The target was a YmaF family protein from Sporomusaceae.

Target sequence: MSEEERQPYTEPAHDDIKHNHAFITIADVARDHQHGILGTTGPAIYIRDSHIHRIHVRTTSDPKGGPVHWHVVEETTGPAIELSGEEHTHQFCGKTSVDLGHKHEFNSTTDTAPDQDKSDYYDEKYDQE

Starting minibinder: NNDNMRLARMFRRMRRKMSLHSLREMLEMFLDMIEDALEEAPSRPWRRARRLARRLMREVEREMRQ

Modelled complex:
Amino acid sequence: MSEEERQPYTEPAHDDIKHNHAFITIADVARDHQHGILGTTGPAIYIRDSHIHRIHVRTTSDPKGGPVHWHVVEETTGPAIELSGEEHTHQFCGKTSVDLGHKHEFNSTTDTAPDQDKSDYYDEKYDQE
Amino acid sequence: NNDNMRLARMFRRMRRKMSLHSLREMLEMFLDMIEDALEEAPSRPWRRARRLARRLMREVEREMRQ
Repeated sequence: MSEEERQPYTEPAHDDIKHNHAFITIADVARDHQHGILGTTGPAIYIRDSHIHRIHVRTTSDPKGGPVHWHVVEETTGPAIELSGEEHTHQFCGKTSVDLGHKHEFNSTTDTAPDQDKSDYYDEKYDQE
Repeated sequence: NNDNMRLARMFRRMRRKMSLHSLREMLEMFLDMIEDALEEAPSRPWRRARRLARRLMREVEREMRQ
């Protein structure tokens, strides 16, 4: 899964695929260093009354922790957490792959995305704010 | 208002994990990675990531002025 290029998770889908989330966080310290976790989720996967996303990225490389290395983060988010009825976010937590004899834990939330009743969810106006 | 409070909580969690200087360095790296991604293929989630990273950087810079 792997090393060279990381593509966002994409599956042939439920007919409700409409949005992705950005995420930025820092994994917990292990072996006196940490890595950044940054990327975008795969598309929504609708289950029951809610939806989840897949996360599949490599971490940043550690410039201070000895040999240069990275880990893989592969997780499924929790279900949508509604914030105001207009936007929602998702929890994601877990552990990275084991590399060079260690792994890192993470526990964070994604950035928000609009609820699915908006046709212009990914337009430029959000970015310009 | 809720968005600003979420940002503040996110920033404080990051600050518990790293010094202000280290966090600035990591956010600069994130912004470089985001810009590279946007140059290859513009996408709204990457633009949102850029906005988020810029907001976090502003929190770093505000705290550095104190």

Nothing was measured experimentally: all structures and binding effects here are computational predictions.

In round 1, following M14Q and R47E, the complex was predicted to be far less stable, and the starting design remained the running best. Binder Met14, in helix 1, had rested against target Ile24 and Ile26, whereas the more polar glutamine kept only Ile26. In helix 3, Arg47 had touched target Asp127, but glutamate found no steady partner. The binder shifted, its Lys17 left target Ile26, and its Arg50 lost a salt bridge to target Asp127.

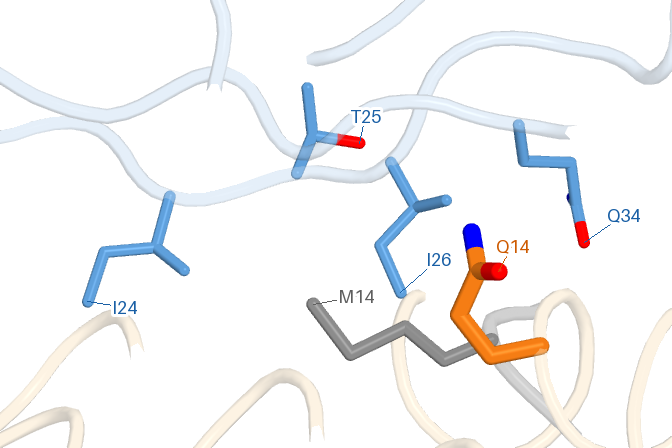
M14Q beside target Ile24, Thr25, Ile26 and Gln34, with the old side chain gray, the new one orange and target residues blue. In every panel, a dashed line is a polar contact in that particular model; the text counts only contacts that most of the models share.

In round 2, the sequence containing R47T and A49P was predicted to bind far more loosely. Binder Thr47 gave up target Asp127, and Pro49 lost alanine's faint contact with target Ala22 and Ile24. Proline lacks a backbone hydrogen-bond donor and may have distorted helix 3. The binder moved, breaking the hydrogen bond from its Lys17 to the target's Ile26 backbone and that lysine's salt bridge to target Asp28.

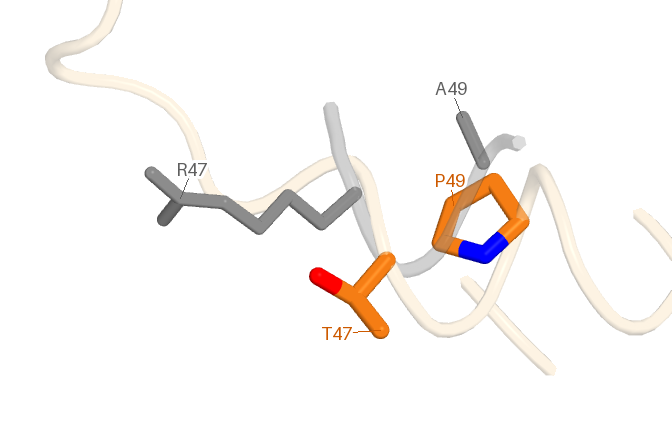
R47T and A49P, with the old binder laid onto the new pose.

In round 3, the P45Y and R51L variant was a far worse predicted binder than the running best. Binder Pro45 had sat against target Asn20 and Thr40, and Arg51 against target Tyr126. In the shifted complex, the bulky tyrosine only grazed target Ala22 and Asp111, while leucine, shorter than arginine, held no lasting contact. Binder Lys17 again lost its polar bonds.

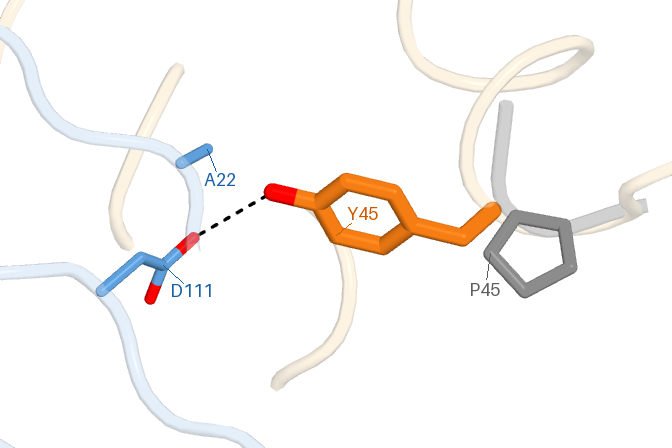
P45Y near target Ala22 and Asp111, with the old binder laid onto the new pose.

Following K17R and W46D in round 4, the modelled complex was far less stable. The first swap kept the charge that had faced target Asp28. The second put a small acid where binder Trp46 had covered target Gly39 and Thr40. Losing that broad ring was a plausible cost, but the variant could not be placed reliably, so its contacts were unknown.

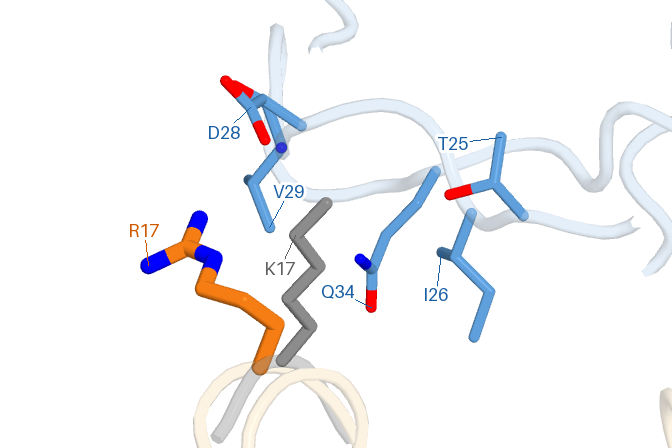
K17R laid onto the earlier pose, near target Ile26, Asp28 and Gln34.

The round 5 sequence, containing K17R and R44E, was expected to bind more loosely. Binder Arg17 kept the salt bridge to target Asp28 but lost lysine's hydrogen bond and packing with target Ile26, so matching the charge preserved only part of the interaction. Binder Arg44 had lain against target Asp123, whereas glutamate, probably ill suited to that acidic stretch, merely brushed target Tyr122. The binder's Arg50 salt bridge also disappeared.

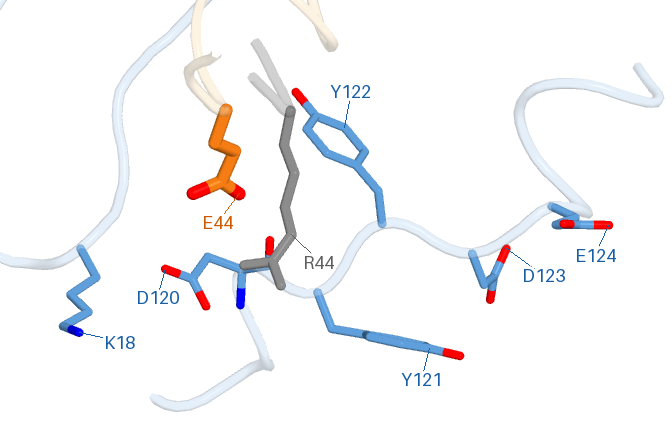
R44E with target Asp120, Tyr122, Asp123 and Glu124.

The R6F and L52A variant of round 6 was computed to be a far worse binder than the running best. Binder Arg6 had leaned on target Leu83, while phenylalanine only skimmed target Thr109. Binder Leu52 had reached target Ile24 and Asp111, and alanine, apparently too short, held neither. New contacts from binder Asn2 to target Leu83 and Ser84 did not compensate.

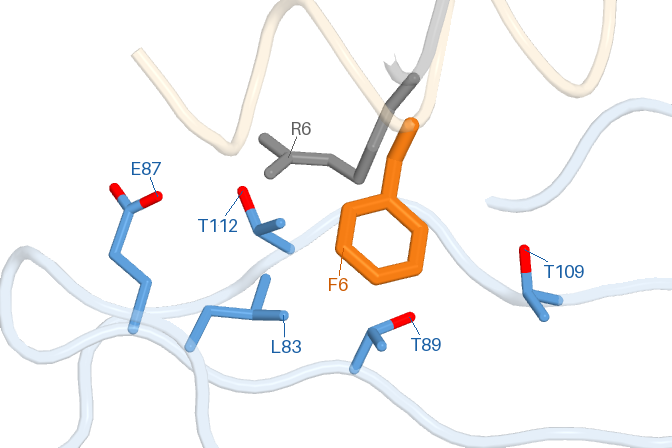
R6F with target Leu83, Thr89, Thr109 and Thr112.

In round 7, following R48Y and R50Q, predicted stability fell sharply. Binder Arg48 had hydrogen-bonded to the backbone of target Thr112 and lain against target Tyr126, while Arg50 had paired with target Asp127. Removing these charges may have reduced attraction to the target's acidic tail, though no dependable pose emerged to confirm it.

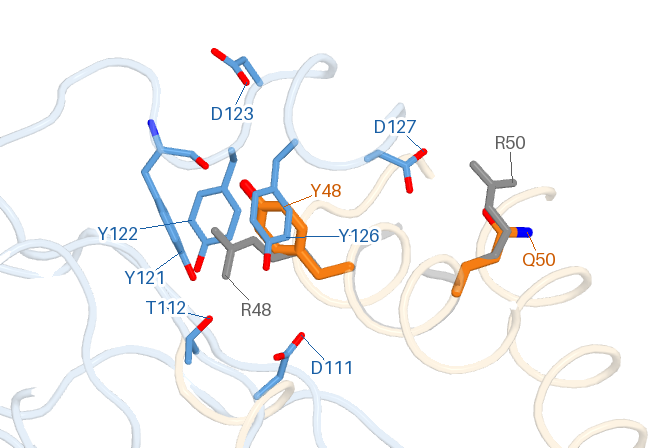
R48Y and R50Q laid onto the earlier pose, near target Thr112, Tyr126 and Asp127.

In round 8, the sequence containing I34F and R50E bound more loosely in the prediction. Binder Ile34, in helix 2, had met target Leu38, but the larger phenylalanine made no steady contact. Reversing the charge at binder position 50 removed the salt bridge to target Asp127. The binder also shifted, pulling its Pro45 from target Asn20 and its Trp46 from target Thr40.

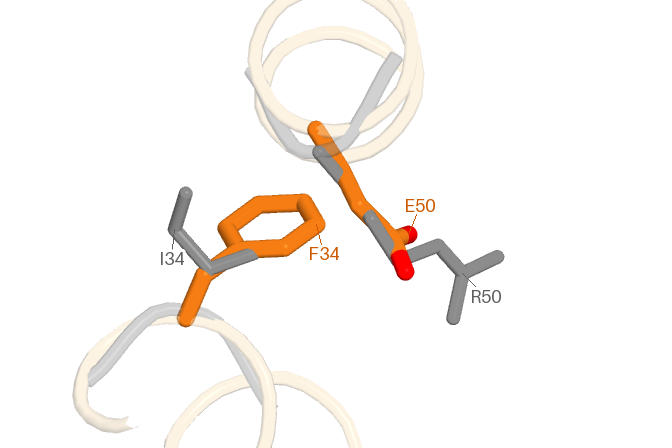
R50E and I34F, with the old binder laid onto the new pose.

In round 9, the F30L and R44E variant was predicted to be a far worse binder than the running best. Binder Phe30 had spanned target Ile24, Gly36, Leu38 and Thr60, a largely nonpolar surface that leucine would probably cover less fully. Binder Glu44 again put an acid where arginine had met target Asp123. The variant's placement was too uncertain to assign contacts.

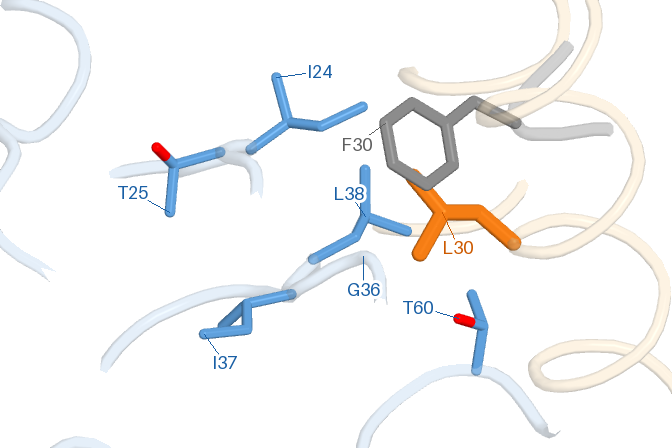
F30L with target Ile24, Gly36, Leu38 and Thr60.

Following E25Y and P45Y in round 10, the computed complex was less stable. Binder Glu25 had had no regular partner, and its replacement scarcely reached target Pro63. Binder Tyr45 kept proline's contacts with target Asn20 and Thr40 and added His19, while binder Arg47 gained a salt bridge to target Asp127. These contacts did not explain the decline.

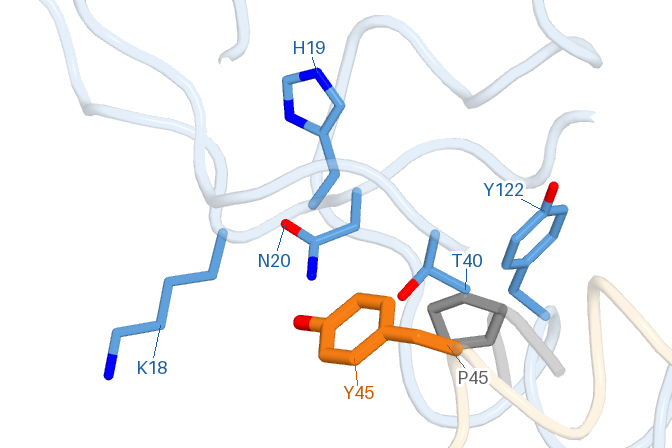
P45Y with target His19, Asn20 and Thr40.

The round 11 sequence, containing R44D and W46D, was predicted to bind far more loosely and had no trustworthy pose. Short acids replaced the binder's arginine beside target Asp123 and its tryptophan over target Gly39 and Thr40. Charge repulsion and lost packing could both have contributed.

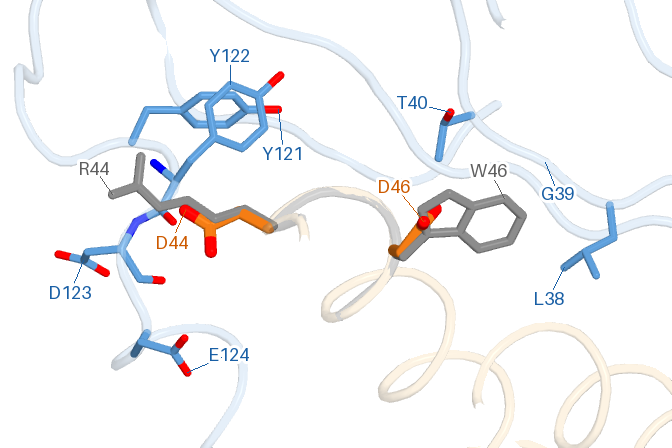
R44D and W46D laid onto the earlier pose, near target Gly39, Thr40 and Asp123.

The I34F and L52F variant of round 12 was modelled as a far worse binder than the running best. Binder Phe34 stayed on target Leu38, and Phe52 added target Ala22 and Phe23 to leucine's contacts with Ile24 and Asp111. Binder Asn2 and Arg47 also gained polar bonds. The larger rings may have crowded the interface, but the contacts themselves offered no explanation.

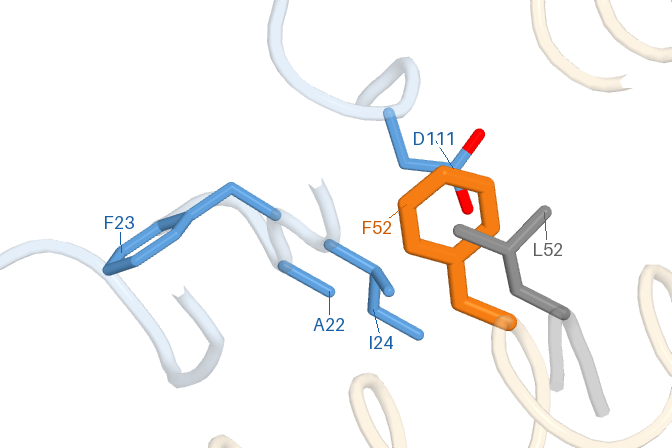
L52F with target Ala22, Phe23, Ile24 and Asp111.

In round 13, following R6N and R47I, the complex was predicted to be about equally stable, and the swaps were not kept. Binder Asn6 traded target Leu83 for contact with Thr112 and a hydrogen bond to the Thr110 backbone, while binder Asn2 engaged target Leu83 and Ser84. Binder Ile47 left target Asp127 and only grazed Tyr126, and binder Trp46 lost target Thr40. Gains and losses may have cancelled.

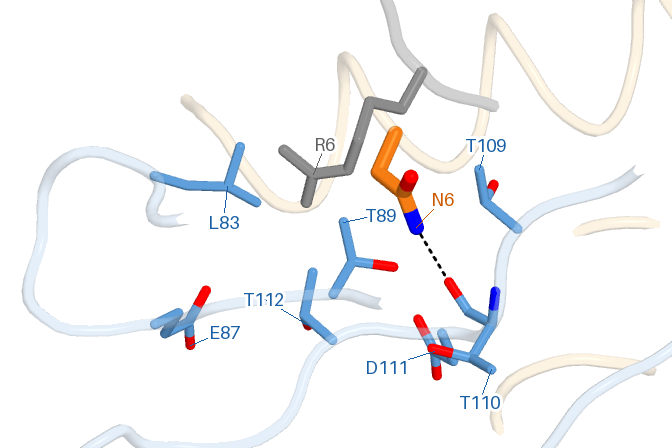
R6N with target Leu83, Thr110 and Thr112.

In round 14, the sequence containing R44F and R48Y was expected to bind more loosely. Binder Phe44 lay against target Tyr122 instead of Asp123. Binder Tyr48 replaced arginine's bond to the target backbone with hydrogen bonds to the Asp111 and Thr112 side chains, and nestled against target Tyr122 and Tyr126. The binder's Arg50 salt bridge was lost. Aromatic packing seemed a poor substitute for positive charge here.

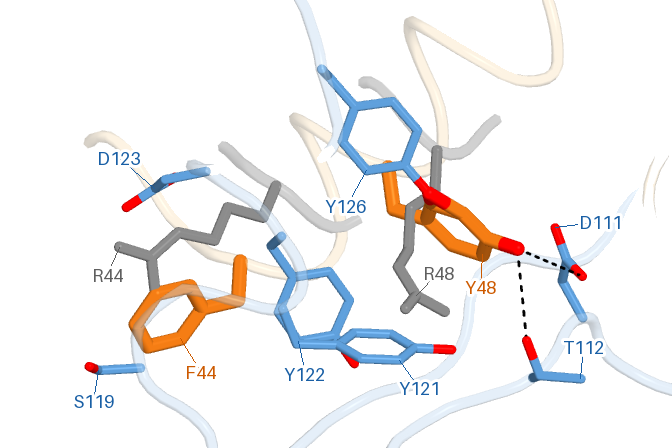
R48Y and R44F with target Asp111, Thr112, Tyr122, Asp123 and Tyr126.

In round 15, the R6F and S43T variant was a better predicted binder than the running best and took its place. Binder Phe6 kept target Leu83 and also reached Thr89, Asp111 and Thr112, plausibly burying more surface than arginine had. Binder Thr43, in a loop, had no steady target contact, like the serine before it. Binder Asn2 gained a hydrogen bond to target Ser84, and Arg50 lost its salt bridge. The contrast with round 6 suggested that L52A had been costly there, though R6F was never tested alone.

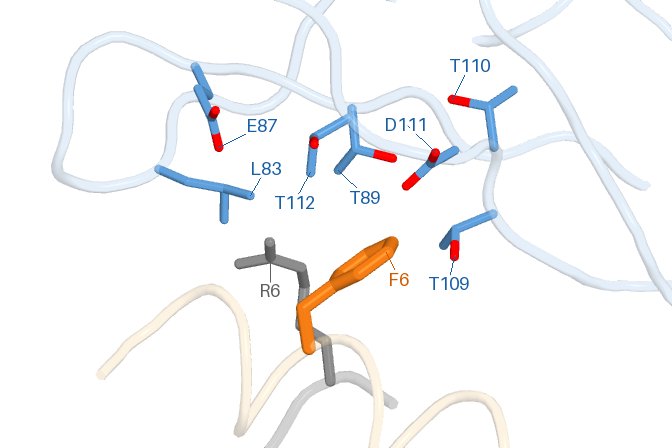
R6F with target Leu83, Thr89, Asp111 and Thr112.

Following S22D and P45A in round 16, the modelled complex was more stable, and both swaps joined R6F and S43T in the running best. Binder Ser22, in helix 2, had lacked a partner, whereas aspartate formed a salt bridge with target Lys64. The compact Ala45 kept target Asn20 and Thr40 and added His21. Binder Arg47 and Arg48 gained salt bridges to target Asp120 and Glu87 respectively, and binder Asp3 no longer sat near the like-charged Glu87. Better charge pairing may have outweighed binder Phe30 leaving target Thr60 and Arg48 leaving target Tyr126.

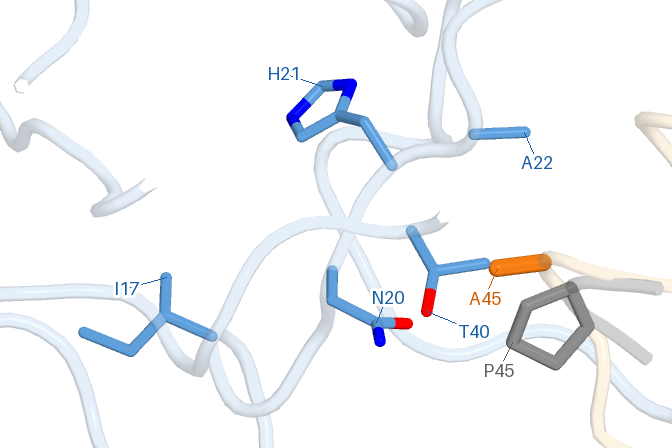
P45A with target Asn20, His21 and Thr40.

The round 17 sequence, containing R44E and A53F, was predicted to bind far more loosely than the new running best. Binder Arg44 had by then formed salt bridges with target Asp117 and Asp123 and a hydrogen bond to the Lys118 backbone, none of which a glutamate side chain could reproduce. Binder Ala53 had just brushed target Ile24, and phenylalanine may have been too large there. No reliable arrangement was found.

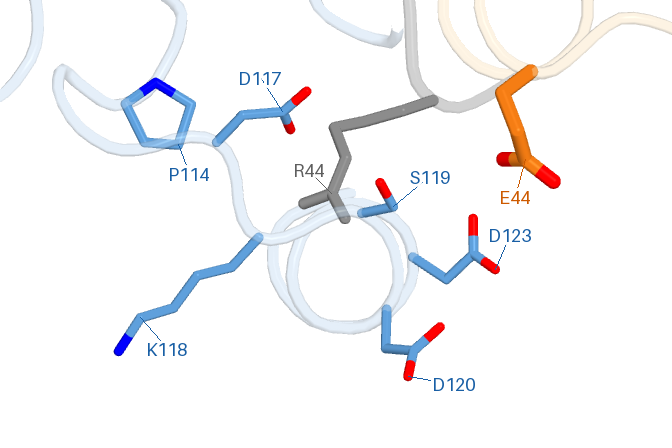
R44E with target Asp117, Lys118 and Asp123.

The R47S and A49L variant of round 18 was computed to be a far worse binder than the running best. Binder Ser47 lost arginine's salt bridge to target Asp120. Binder Leu49 pressed against target Ala22, Ile24, Leu38 and Gly39, where alanine had made only light contact, and may have acted as a wedge. The binder shifted, parting its Arg48 from target Glu87 and bringing its Asp3 near the target's acidic Glu87 and Asp111.

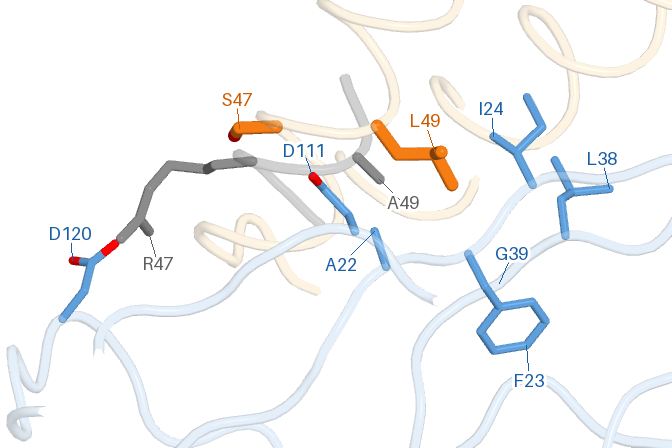
A49L and R47S with target Ala22, Ile24, Leu38, Gly39 and Asp120.

In round 19, following F30L and L52F, the complex was predicted to be less stable. Binder Leu30 kept target Leu38 but lost Ile24 and Gly36, consistent with its smaller surface. Binder Phe52 touched the same target residues as leucine had. Elsewhere, binder Met26 gained contact with target Ile26 as Met14 lost it, and the salt bridge from binder Arg47 to target Asp120 broke.

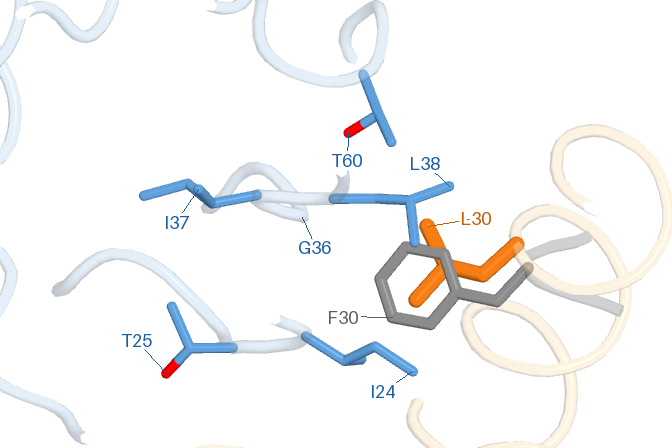
F30L with target Ile24, Gly36 and Leu38.

The best design overall came from round 16. It carried R6F, S22D, S43T and P45A, had a confidently modelled interface, and was predicted to bind far better than the start.

Final sequence: NNDNMFLARMFRRMRRKMSLHDLREMLEMFLDMIEDALEEAPTRAWRRARRLARRLMREVEREMRQ

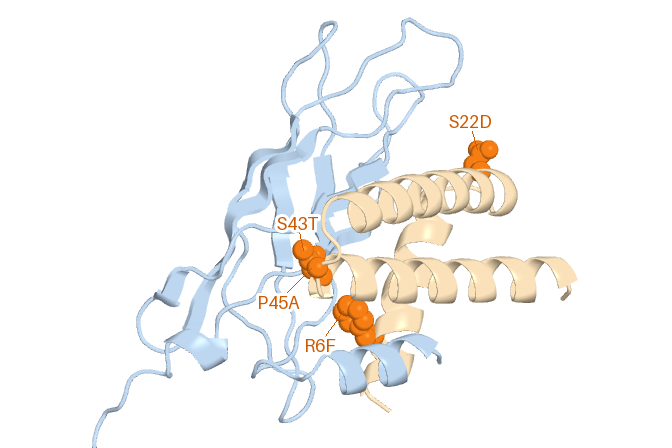
The final complex, with the target pale blue, the binder pale orange and the side chains changed by R6F, S22D, S43T and P45A as orange spheres.

Because swaps came in pairs, preferences at single positions remained inferences. The predictions favored nonpolar cover for the target's strands around Ile24, Ile26 and Leu38, supplied by binder Met14, Met18, Phe30, Met33, Ile34, Trp46 and Leu52, with Phe6 against target Thr89 and Thr112. Around this they favored complementary charges: binder Lys17 for target Asp28, Asp22 for target Lys64, and binder Arg44, Arg47, Arg48 and Arg51 for the target's Glu87 and acidic tail. They also favored small side chains, here alanine, at binder positions 45, 49 and 53. The changes to avoid were acids at binder positions 44, 46, 47 and 50, proline at 49, arginine at 17, smaller side chains at 30 and 52, and phenylalanine at 34 or 52, even when the extra bulk added contacts.